# Side-chain swaps in a nanobody against ribosomal protein L27

The target is 60S ribosomal protein L27.

Target sequence: MIFKPNMIVLITNGRLAGKKAAVVKELENNMLLLAGISRTPEESPDYLPAWQKRRNMKFVTFIKKINMKHVLATRYKADVGLDALSAEKSPEDINSRAALNQEANKILKSAFEAKKAKWLFTKLQF

Starting nanobody, numbered sequentially along the chain: DVQLQASGGGSVQAGGSLRLSCVASQNIDDEVLMGWYRQVPGSQRERVALIWMDITRYAGSVEGRFTISRDNAKNSIYLQMNNLKPEDSAVYYCRAIFSGSYWGQGTQVTVSS

Modelled complex:
């Protein structure tokens, strides 16, 4: 399978299994750099603690380098402007990944608020 | 919580076939990511097959011999295992993936020489 930028993938392995992400770019050695969604804002039942209500309203993203054998390609595309990321090289440490994630978070949050690429921002349902 | 019930394991001679079933406690549809995994004692669980929509993926060691399928009317996925080999002996687990992951209980497959 050839993975192109803006293709939406499903992660199948590890802690992030079940999460949706967009391909930022293909890397060396069958690796992909992904920008994905951990949490979108959700209203909470009134009975939940205030800290949990605050957490549920956060927009959380992640950056992950992953082997392409650990994702499924979908027919969906994330035309949300991720090509603007400063990702010429793979982030190798926690600080570099966090900085890239902050950039990705801004881009993805803007797209979420503009109602672009809606499928990316919904969770897989059972 | 979603419950998964795996069945169909057993003993078979090499070259034989088995069909595993996994029934979900809730309705499933094509957008539920489902799969089969297996584990030999002392090893980590190995992915065998995945299904999502009309897309399937198989481990290289089973491709061409195993077929994963889904029957939404029966809330089930299946693993048809043909031309079984002793190295296919393992406990097989089904898995449903959404925000987190849910596992079924395992079913033992034993393939004798």
């Amino acid at each position: 399978m050839i993975f192109k930028p803006n293709m939406i993938v499903l992660i199948t392995n590890g802690r992030l299994a079940g999460k949706k992400a967009a391909v930022v770019k293909e890397l060396e050695n069958n690796m992909l750099l992904l920008a994905g969604i951990s949490r979108t804002p959700e209203e909470s039942p009134d009975y939940l603690p205030a800290w949990q209500k605050r957490r549920n309203m956060k927009f959380v993203t992640f950056i992950k380098k992953i082997n392409m054998k650990h994702v499924l390609a979908t027919r969906y595309k994330a035309d949300v402007g991720l090509d603007a990321l400063s990702a010429e090289k793979s982030p190798e440490d926690i600080n570099s990944r966090a900085a890239l994630n902050q950039e990705a978070n801004k881009i993805l949050k803007s797209a979420f608020e503009a109602k672009k690429a809606k499928w990316l921002f919904t969770k897989l349902q059972f | 919580d979603v419950q998964l019930q795996a069945s169909g394991g057993g003993s078979v001679q090499a070259g034989g076939s088995l069909r595993l079933s996994c029934v979900a406690s809730q309705n499933i549809d094509d957008e539920v990511l489902m799969g089969w995994y297996r584990q030999v004692p002392g090893s980590q669980r190995e992915r065998v097959a995945l299904i999502w929509m009309d897309i399937t993926r198989y481990a290289g060691s089973v491709e061409g011999r195993f077929t994963i399928s889904r029957d939404n009317a029966k809330n089930s996925i299946y693993l048809q295992m043909n031309n079984l080999k002793p190295e296919d002996s393992a406990v097989y687990y089904c898995r449903a993936i959404f925000s987190g992951s849910y596992w079924g209980q395992g079913t033992q497959v034993t393939v004798s020489s």

All structures and binding outcomes here are computed predictions, not measurements.

## 1. F98G

How would you characterise the effect of F98G on binding?

Result: Favourable; predicted binding improves, and this mutant becomes the baseline. In the binder's CDR3, Phe98 rests against target Leu124, Gln125 and Phe126, which glycine only grazes. CDR1, however, gains contacts: the Asn27 backbone and Val32 reach target Gln125, and Glu31 hydrogen-bonds to target Trp119. Removing the ring may let the target's C-terminal tail settle against the binder.

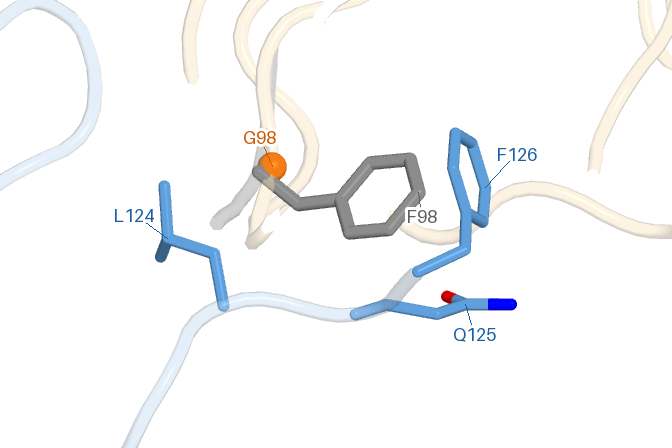
F98G beside target Leu124, Gln125 and Phe126, with the old side chain gray, the new one orange and target residues blue. The close-ups each come from a single predicted structure, whose polar contacts are dashed; the discussion ignores those that don't recur across predictions.

## 2. W52F

Is W52F likely to reinforce the interaction?

Result: Yes, it is predicted to, and the swap joins the baseline. In CDR2, Phe52 keeps tryptophan's contacts with target Leu10, Thr74 and Trp119 and adds Leu124. The smaller ring seems to fit this largely hydrophobic patch better, although binder Leu33 loses touch with target Leu10.

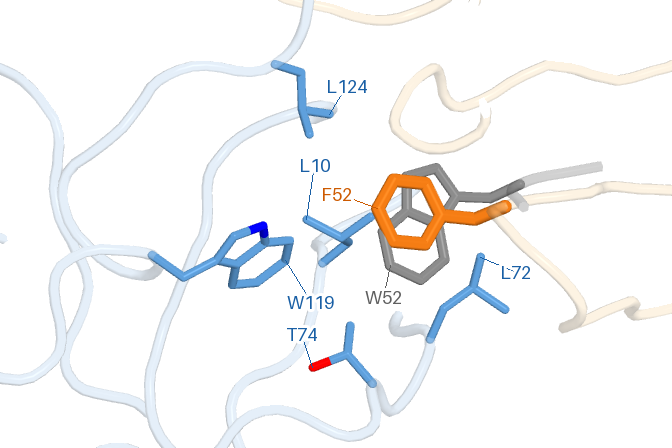
W52F among target Leu10, Leu72, Thr74, Trp119 and Leu124.

## 3. D29H+I55R+A96L

Should D29H+I55R+A96L bind worse than the baseline?

Result: No, it is expected to bind better, and all three swaps are carried forward. In CDR1, His29 hydrogen-bonds to target Gln125, where aspartate used its backbone. In CDR2, Arg55 lies against target Arg75, whereas isoleucine only skimmed the surface. In CDR3, Leu96 offers target Phe126 a larger hydrophobic partner than alanine. The swaps arrive together, so none can take the credit alone.

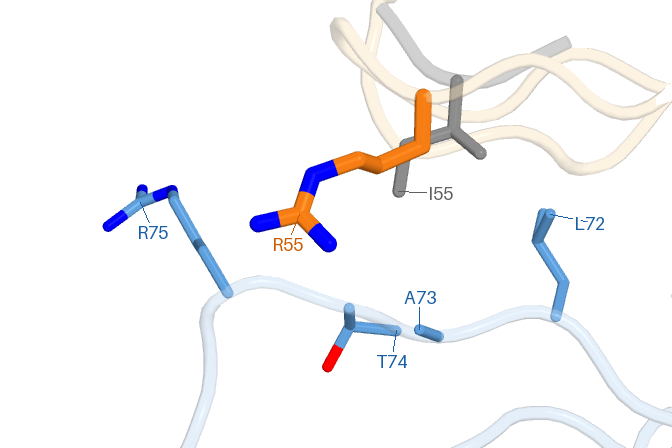
I55R near target Leu72, Ala73, Thr74 and Arg75.

## 4. R55W

How does R55W look for binding?

Result: Poor; modelled binding deteriorates sharply. Binder Trp55 contacts target Leu72 instead of Arg75, while binder Leu33 and Ile97 lose target Leu10 and Thr12, respectively. A rigid ring may be unable to follow arginine's flexible path along the surface.

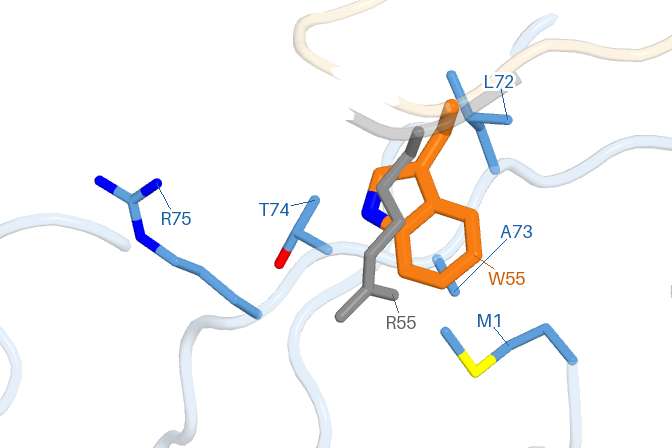
R55W with target Met1, Leu72, Ala73, Thr74 and Arg75.

## 5. F52W+R55I+G98F

What effect does F52W+R55I+G98F have on binding?

Result: Unfavourable; predicted binding suffers greatly. With these starting residues restored, binder position 52 loses target Leu124, position 55 trades target Arg75 for Leu72, and Phe98 meets target Phe126. CDR1 loses hydrogen bonds to target Tyr76, Trp119 and Gln125, consistent with the bulkier rings holding that loop away.

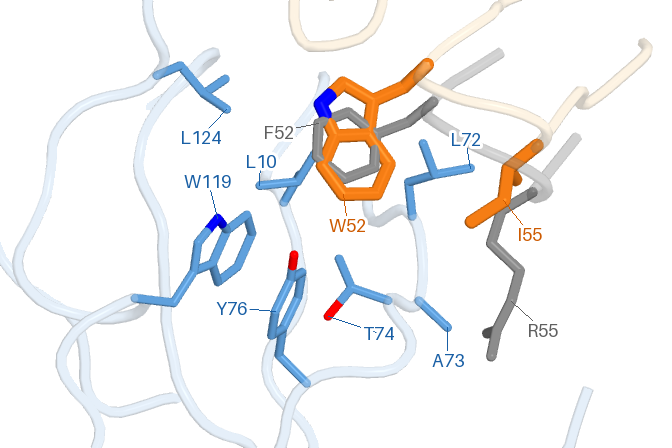
F52W+R55I amid target Leu10, Leu72, Thr74, Tyr76, Trp119 and Leu124.

## 6. H29E+V32I+L33F

Is the interaction likely to be strengthened by H29E+V32I+L33F?

Result: No, it is predicted to be badly undermined, and no reliable bound arrangement emerges. In the baseline's CDR1, His29 bonds to target Gln125, Val32 touches target Phe126, and Leu33 meets target Leu10 and Leu124. The larger side chains at 32 and 33 may crowd the interface, but their effects cannot be separated from the new charge at 29.

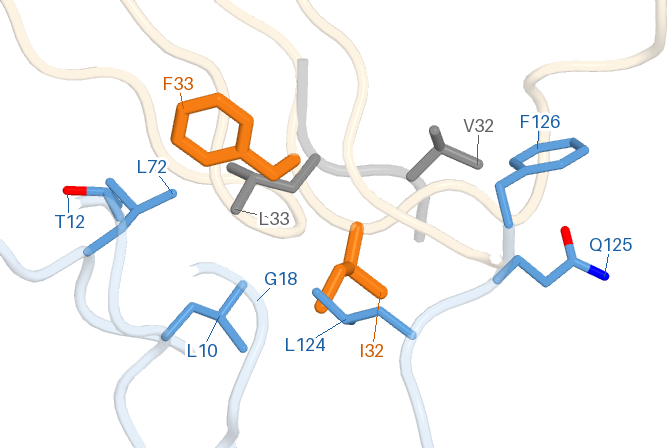
V32I+L33F laid onto the baseline's pose, near target Leu10, Leu124 and Phe126.

## 7. F52W+L96A+G98F

Would you expect F52W+L96A+G98F to bind worse than the baseline?

Result: Yes, far worse in the prediction. Binder Trp52 gives up target Leu72 and Leu124, while Ala96 and Phe98 both touch target Phe126. The same CDR1 hydrogen bonds vanish as in mutant 5, which casts suspicion on the shared swaps at 52 and 98.

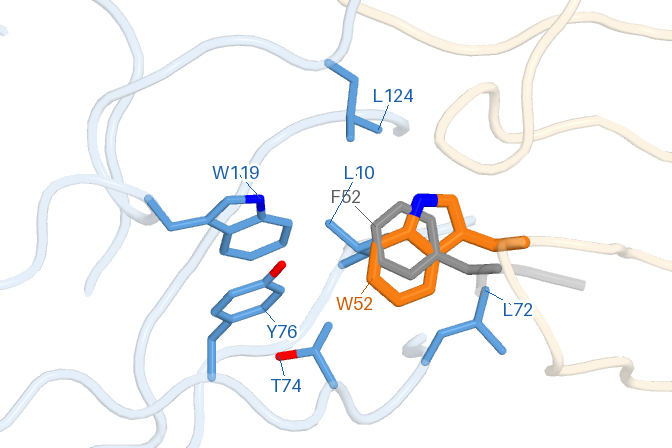
F52W among target Leu10, Leu72, Thr74, Tyr76, Trp119 and Leu124.

## 8. I97L

How does binding look with I97L?

Result: Poor; computed binding weakens. In CDR3, Leu97 keeps isoleucine's contacts with target Thr12 and Ala17 and adds Gly18. The contacts do not explain the decline, though the site may be sensitive to side-chain shape.

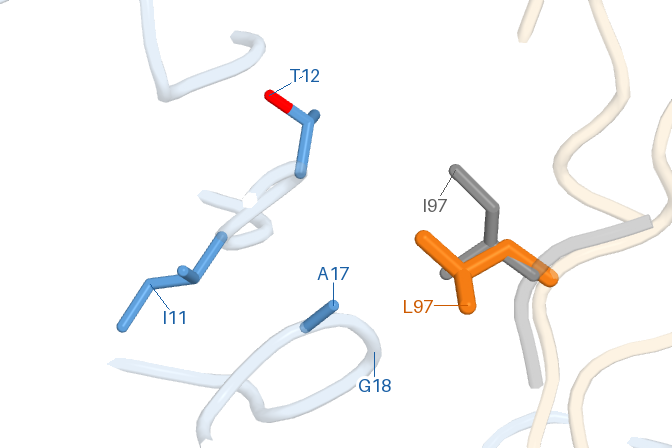
I97L beside target Ile11, Thr12, Ala17 and Gly18.

## 9. R55V+G98Y+G100A

How would you describe the effect of R55V+G98Y+G100A?

Result: Unfavourable; predicted binding falls steeply. Binder Val55 contacts target Leu72 instead of Arg75, Tyr98 puts a ring back against the target's tail, and Ala100 lacks glycine's backbone hydrogen bond to target Phe126. Binder His29 also loses its bond to target Gln125. Any of these changes could contribute.

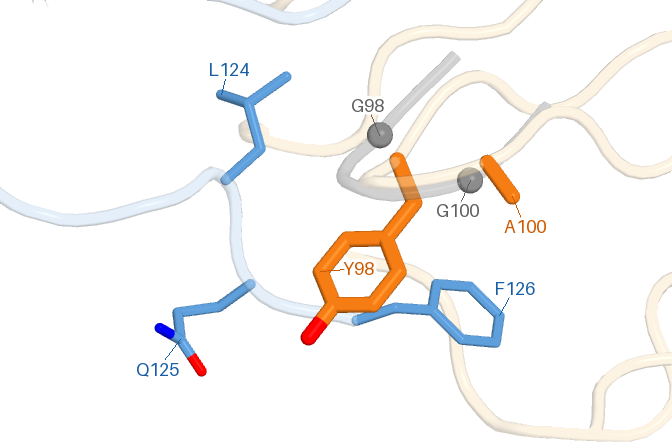
G98Y+G100A beside target Leu124, Gln125 and Phe126.

## 10. I97T

Is I97T likely to reinforce binding?

Result: No, binding is expected to be severely undermined, and the model cannot place the binder with confidence. Threonine keeps the branching of binder Ile97 but is smaller and polar. Together with I97L, this suggests that the site at target Thr12 and Ala17 favors both isoleucine's shape and its hydrophobic bulk.

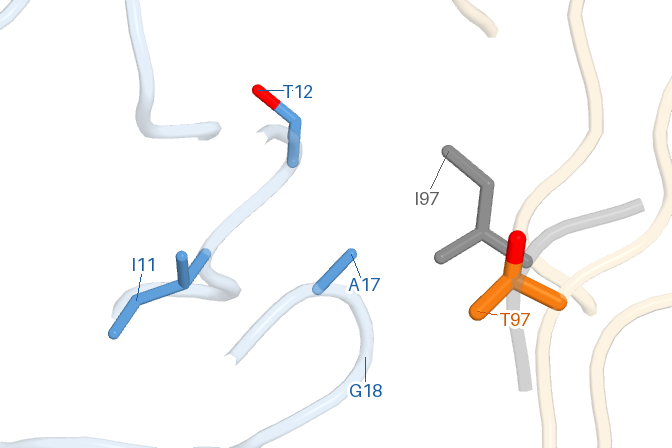
I97T with target Ile11, Thr12, Ala17 and Gly18.

## 11. S99V

Should the S99V mutant bind less well than the baseline?

Result: Yes, it is predicted to bind worse. In CDR3, Val99 keeps the backbone bond to target Phe126 and lies against target Lys123 and Phe126, but lacks serine's hydrogen bond to the target Leu124 backbone. Binder His29 also releases target Gln125, so the branched side chain may nudge the tail out of place.

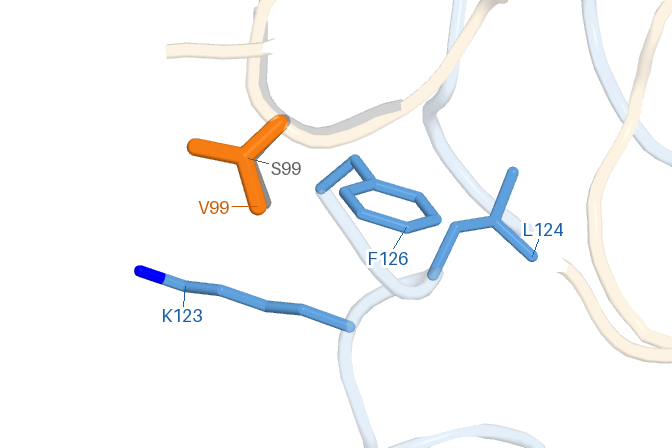
S99V beside target Lys123, Leu124 and Phe126.

## 12. L96V

What is the outlook for binding with L96V?

Result: Poor; predicted binding deteriorates greatly, with no dependable model of the complex. Binder Leu96 sits against target Phe126 in the baseline. Earlier designs dock with the still smaller alanine, so size alone is no explanation; valine's branching next to the backbone may be the difficulty.

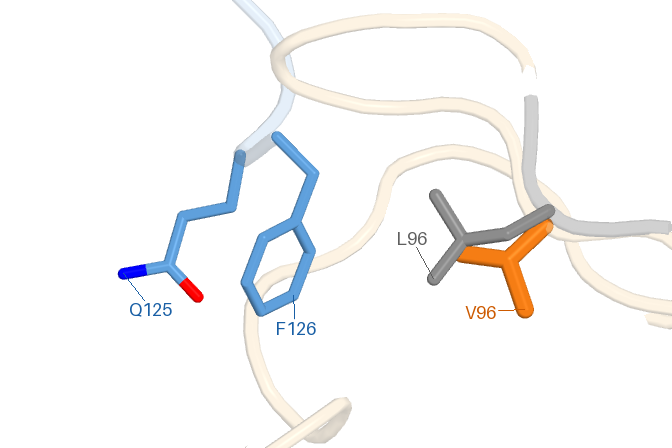
L96V laid onto the baseline's pose, beside target Gln125 and Phe126.

## 13. F52P

What does F52P do to binding?

Result: It is strongly unfavourable in the prediction, leaving the binder without a well-defined placement. Binder Phe52 spans target Leu10, Leu72, Thr74, Trp119 and Leu124. Proline probably cannot fill that space, and its constrained backbone may also distort CDR2.

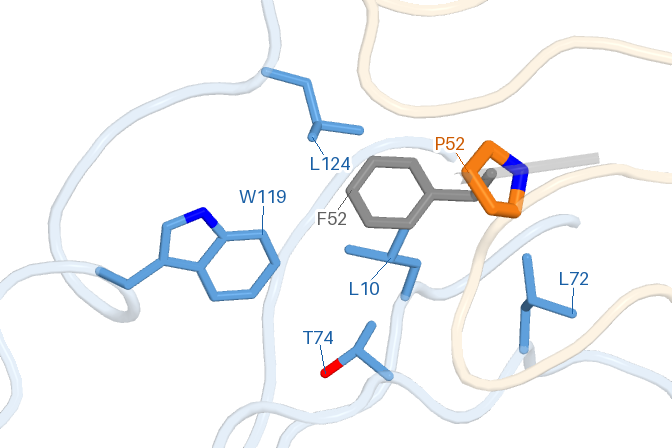
F52P laid onto the baseline's pose, among target Leu10, Leu72, Thr74, Trp119 and Leu124.

## 14. F52P+R55I+R57L

Is F52P+R55I+R57L likely to strengthen the interaction?

Result: No, the computed interaction is far weaker, with no trustworthy docking. The swaps remove binder Phe52's ring, Arg55, and the Arg57 side chain that bonds to the backbone of target Met68 and Val71. F52P is already very damaging alone, so this mutant says little about the other two swaps.

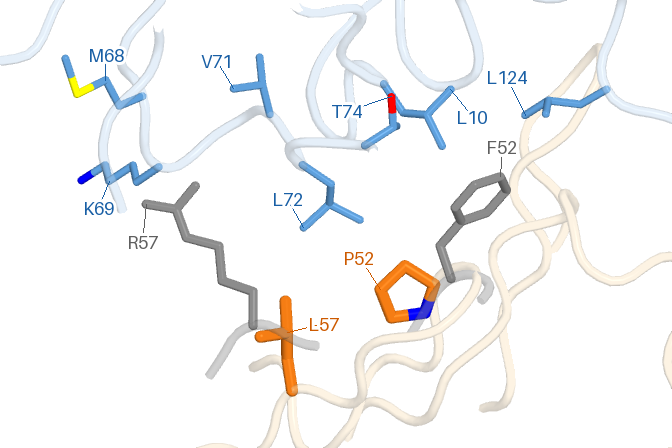
F52P+R57L with target Leu10, Met68, Lys69, Val71 and Leu72.

## 15. H29M+I97Y+S99W

Should H29M+I97Y+S99W bind worse than the baseline?

Result: Yes, it is expected to bind far worse, and its position on the target is uncertain. The binder loses the side chains that bond to target Gln125 and Leu124, along with the isoleucine facing target Thr12 and Ala17. Two large rings may overcrowd CDR3, though no single swap can be blamed.

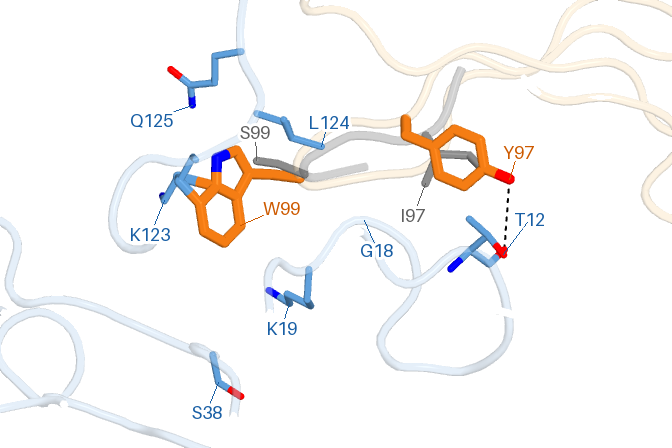
I97Y+S99W near target Thr12, Gly18, Lys123, Leu124 and Gln125.

## 16. R55S

How does R55S look for binding?

Result: Poor; modelled binding declines. Binder Ser55 leaves target Arg75 and hydrogen-bonds to the target Ala73 backbone, while binder Glu31 gains a salt bridge to that arginine. These polar gains apparently do not make up for the long side chain's packing.

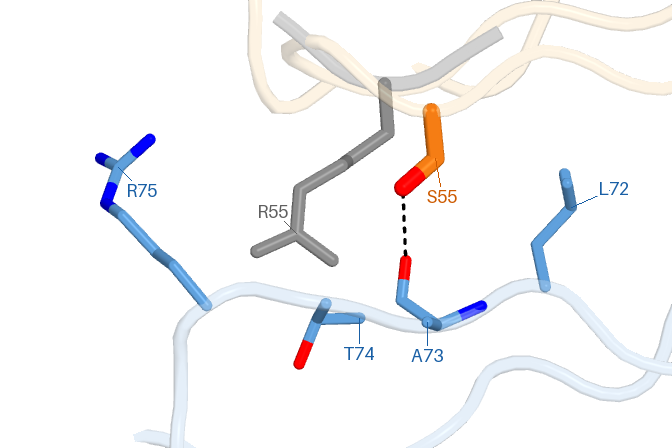
R55S beside target Leu72, Ala73, Thr74 and Arg75.

## 17. G98S

How would you characterise the effect of G98S?

Result: Unfavourable; predicted binding suffers. Like glycine, Ser98 hardly meets the target, yet binder His29 and Ser99 lose their hydrogen bonds to the target's tail, and binder Ile97 parts from target Thr12. Even a small side chain seems to disturb the fit, perhaps through crowding or reduced backbone freedom.

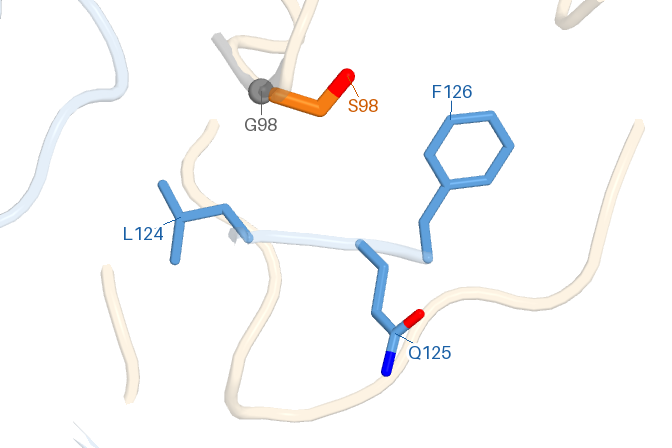
G98S near target Leu124, Gln125 and Phe126.

## 18. L33S+G98D+G100Y

Is the interaction likely to be reinforced by L33S+G98D+G100Y?

Result: No, it is predicted to be heavily undermined, and no convincing complex emerges. Serine replaces the binder leucine that touches target Leu10 and Leu124, while charge and bulk replace two glycines beside the target's tail. Lost hydrophobic contact and crowding are both plausible causes.

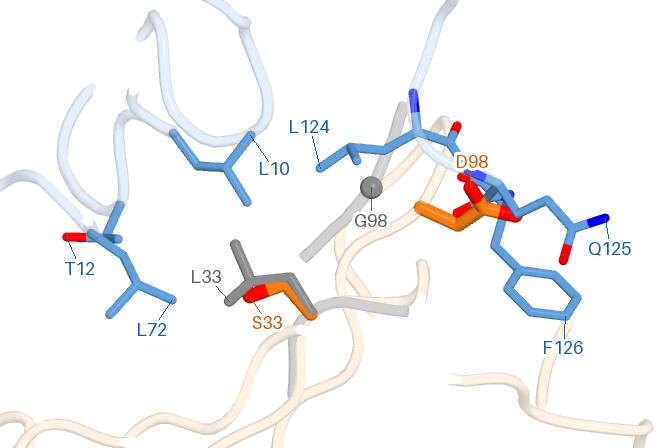
L33S+G98D laid onto the baseline's pose, near target Leu10, Leu124, Gln125 and Phe126.

## 19. S99A

Would you expect S99A to bind worse than the baseline?

Result: No, predicted binding is about the same, and the baseline stays. Binder Ala99 loses the hydrogen bond to target Leu124 but keeps the backbone bond to target Phe126. The hydroxyl thus appears dispensable, suggesting that valine's cost in mutant 11 comes from its bulk or branching.

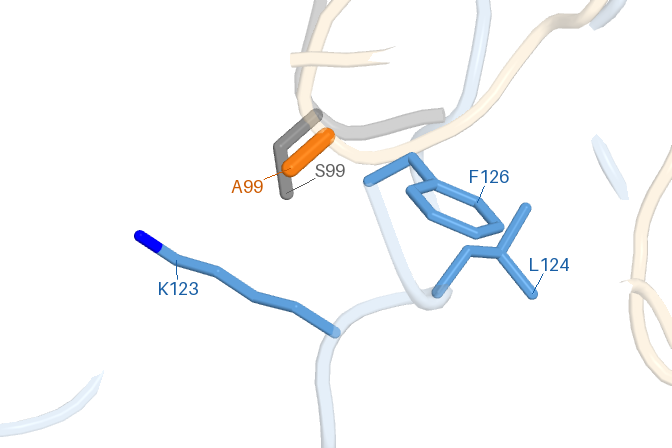
S99A beside target Lys123, Leu124 and Phe126.

## What the predictions favor

The best design is mutant 3, which carries D29H+W52F+I55R+A96L+F98G. It is predicted to bind far better than the starting nanobody, with a confidently modelled interface.

Final sequence: DVQLQASGGGSVQAGGSLRLSCVASQNIHDEVLMGWYRQVPGSQRERVALIFMDRTRYAGSVEGRFTISRDNAKNSIYLQMNNLKPEDSAVYYCRLIGSGSYWGQGTQVTVSS

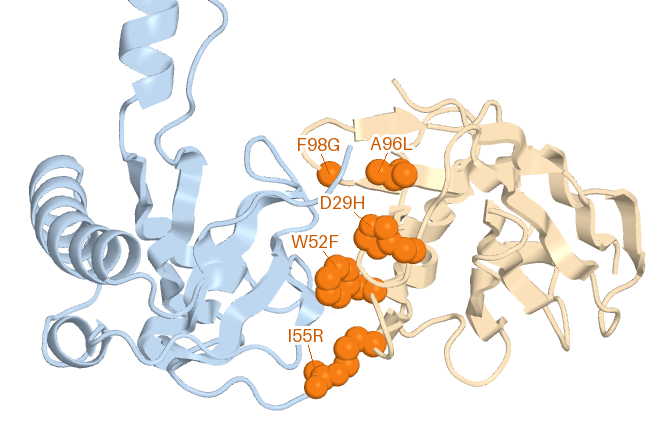
The final complex, with the target pale blue, the binder pale orange and side chains that differ from the start as orange spheres.

The predictions favor a binder that cradles the target's C-terminal tail. Binder Val2, Gln26, Val32, Leu96 and Tyr102 surround target Phe126, and the backbones of binder positions 99 and 100 hydrogen-bond to it. Glycine is preferred at 98, and serine or alanine at 99. In CDR1, His29 bonds to target Gln125, and Glu31 to target Tyr76 and Trp119.

On the body of the target, they favor phenylalanine at binder position 52 for the patch around target Leu10, isoleucine at 97 against target Thr12 and Ala17, and a long arginine at 55 alongside target Arg75. Binder Leu33 and Arg57 add packing and hydrogen bonds, respectively, though neither is tested alone.

The swaps to avoid, by these predictions, are a side chain at 98, valine at 96 or 99, tryptophan or proline at 52, tryptophan or serine at 55, and even close relatives of isoleucine at 97.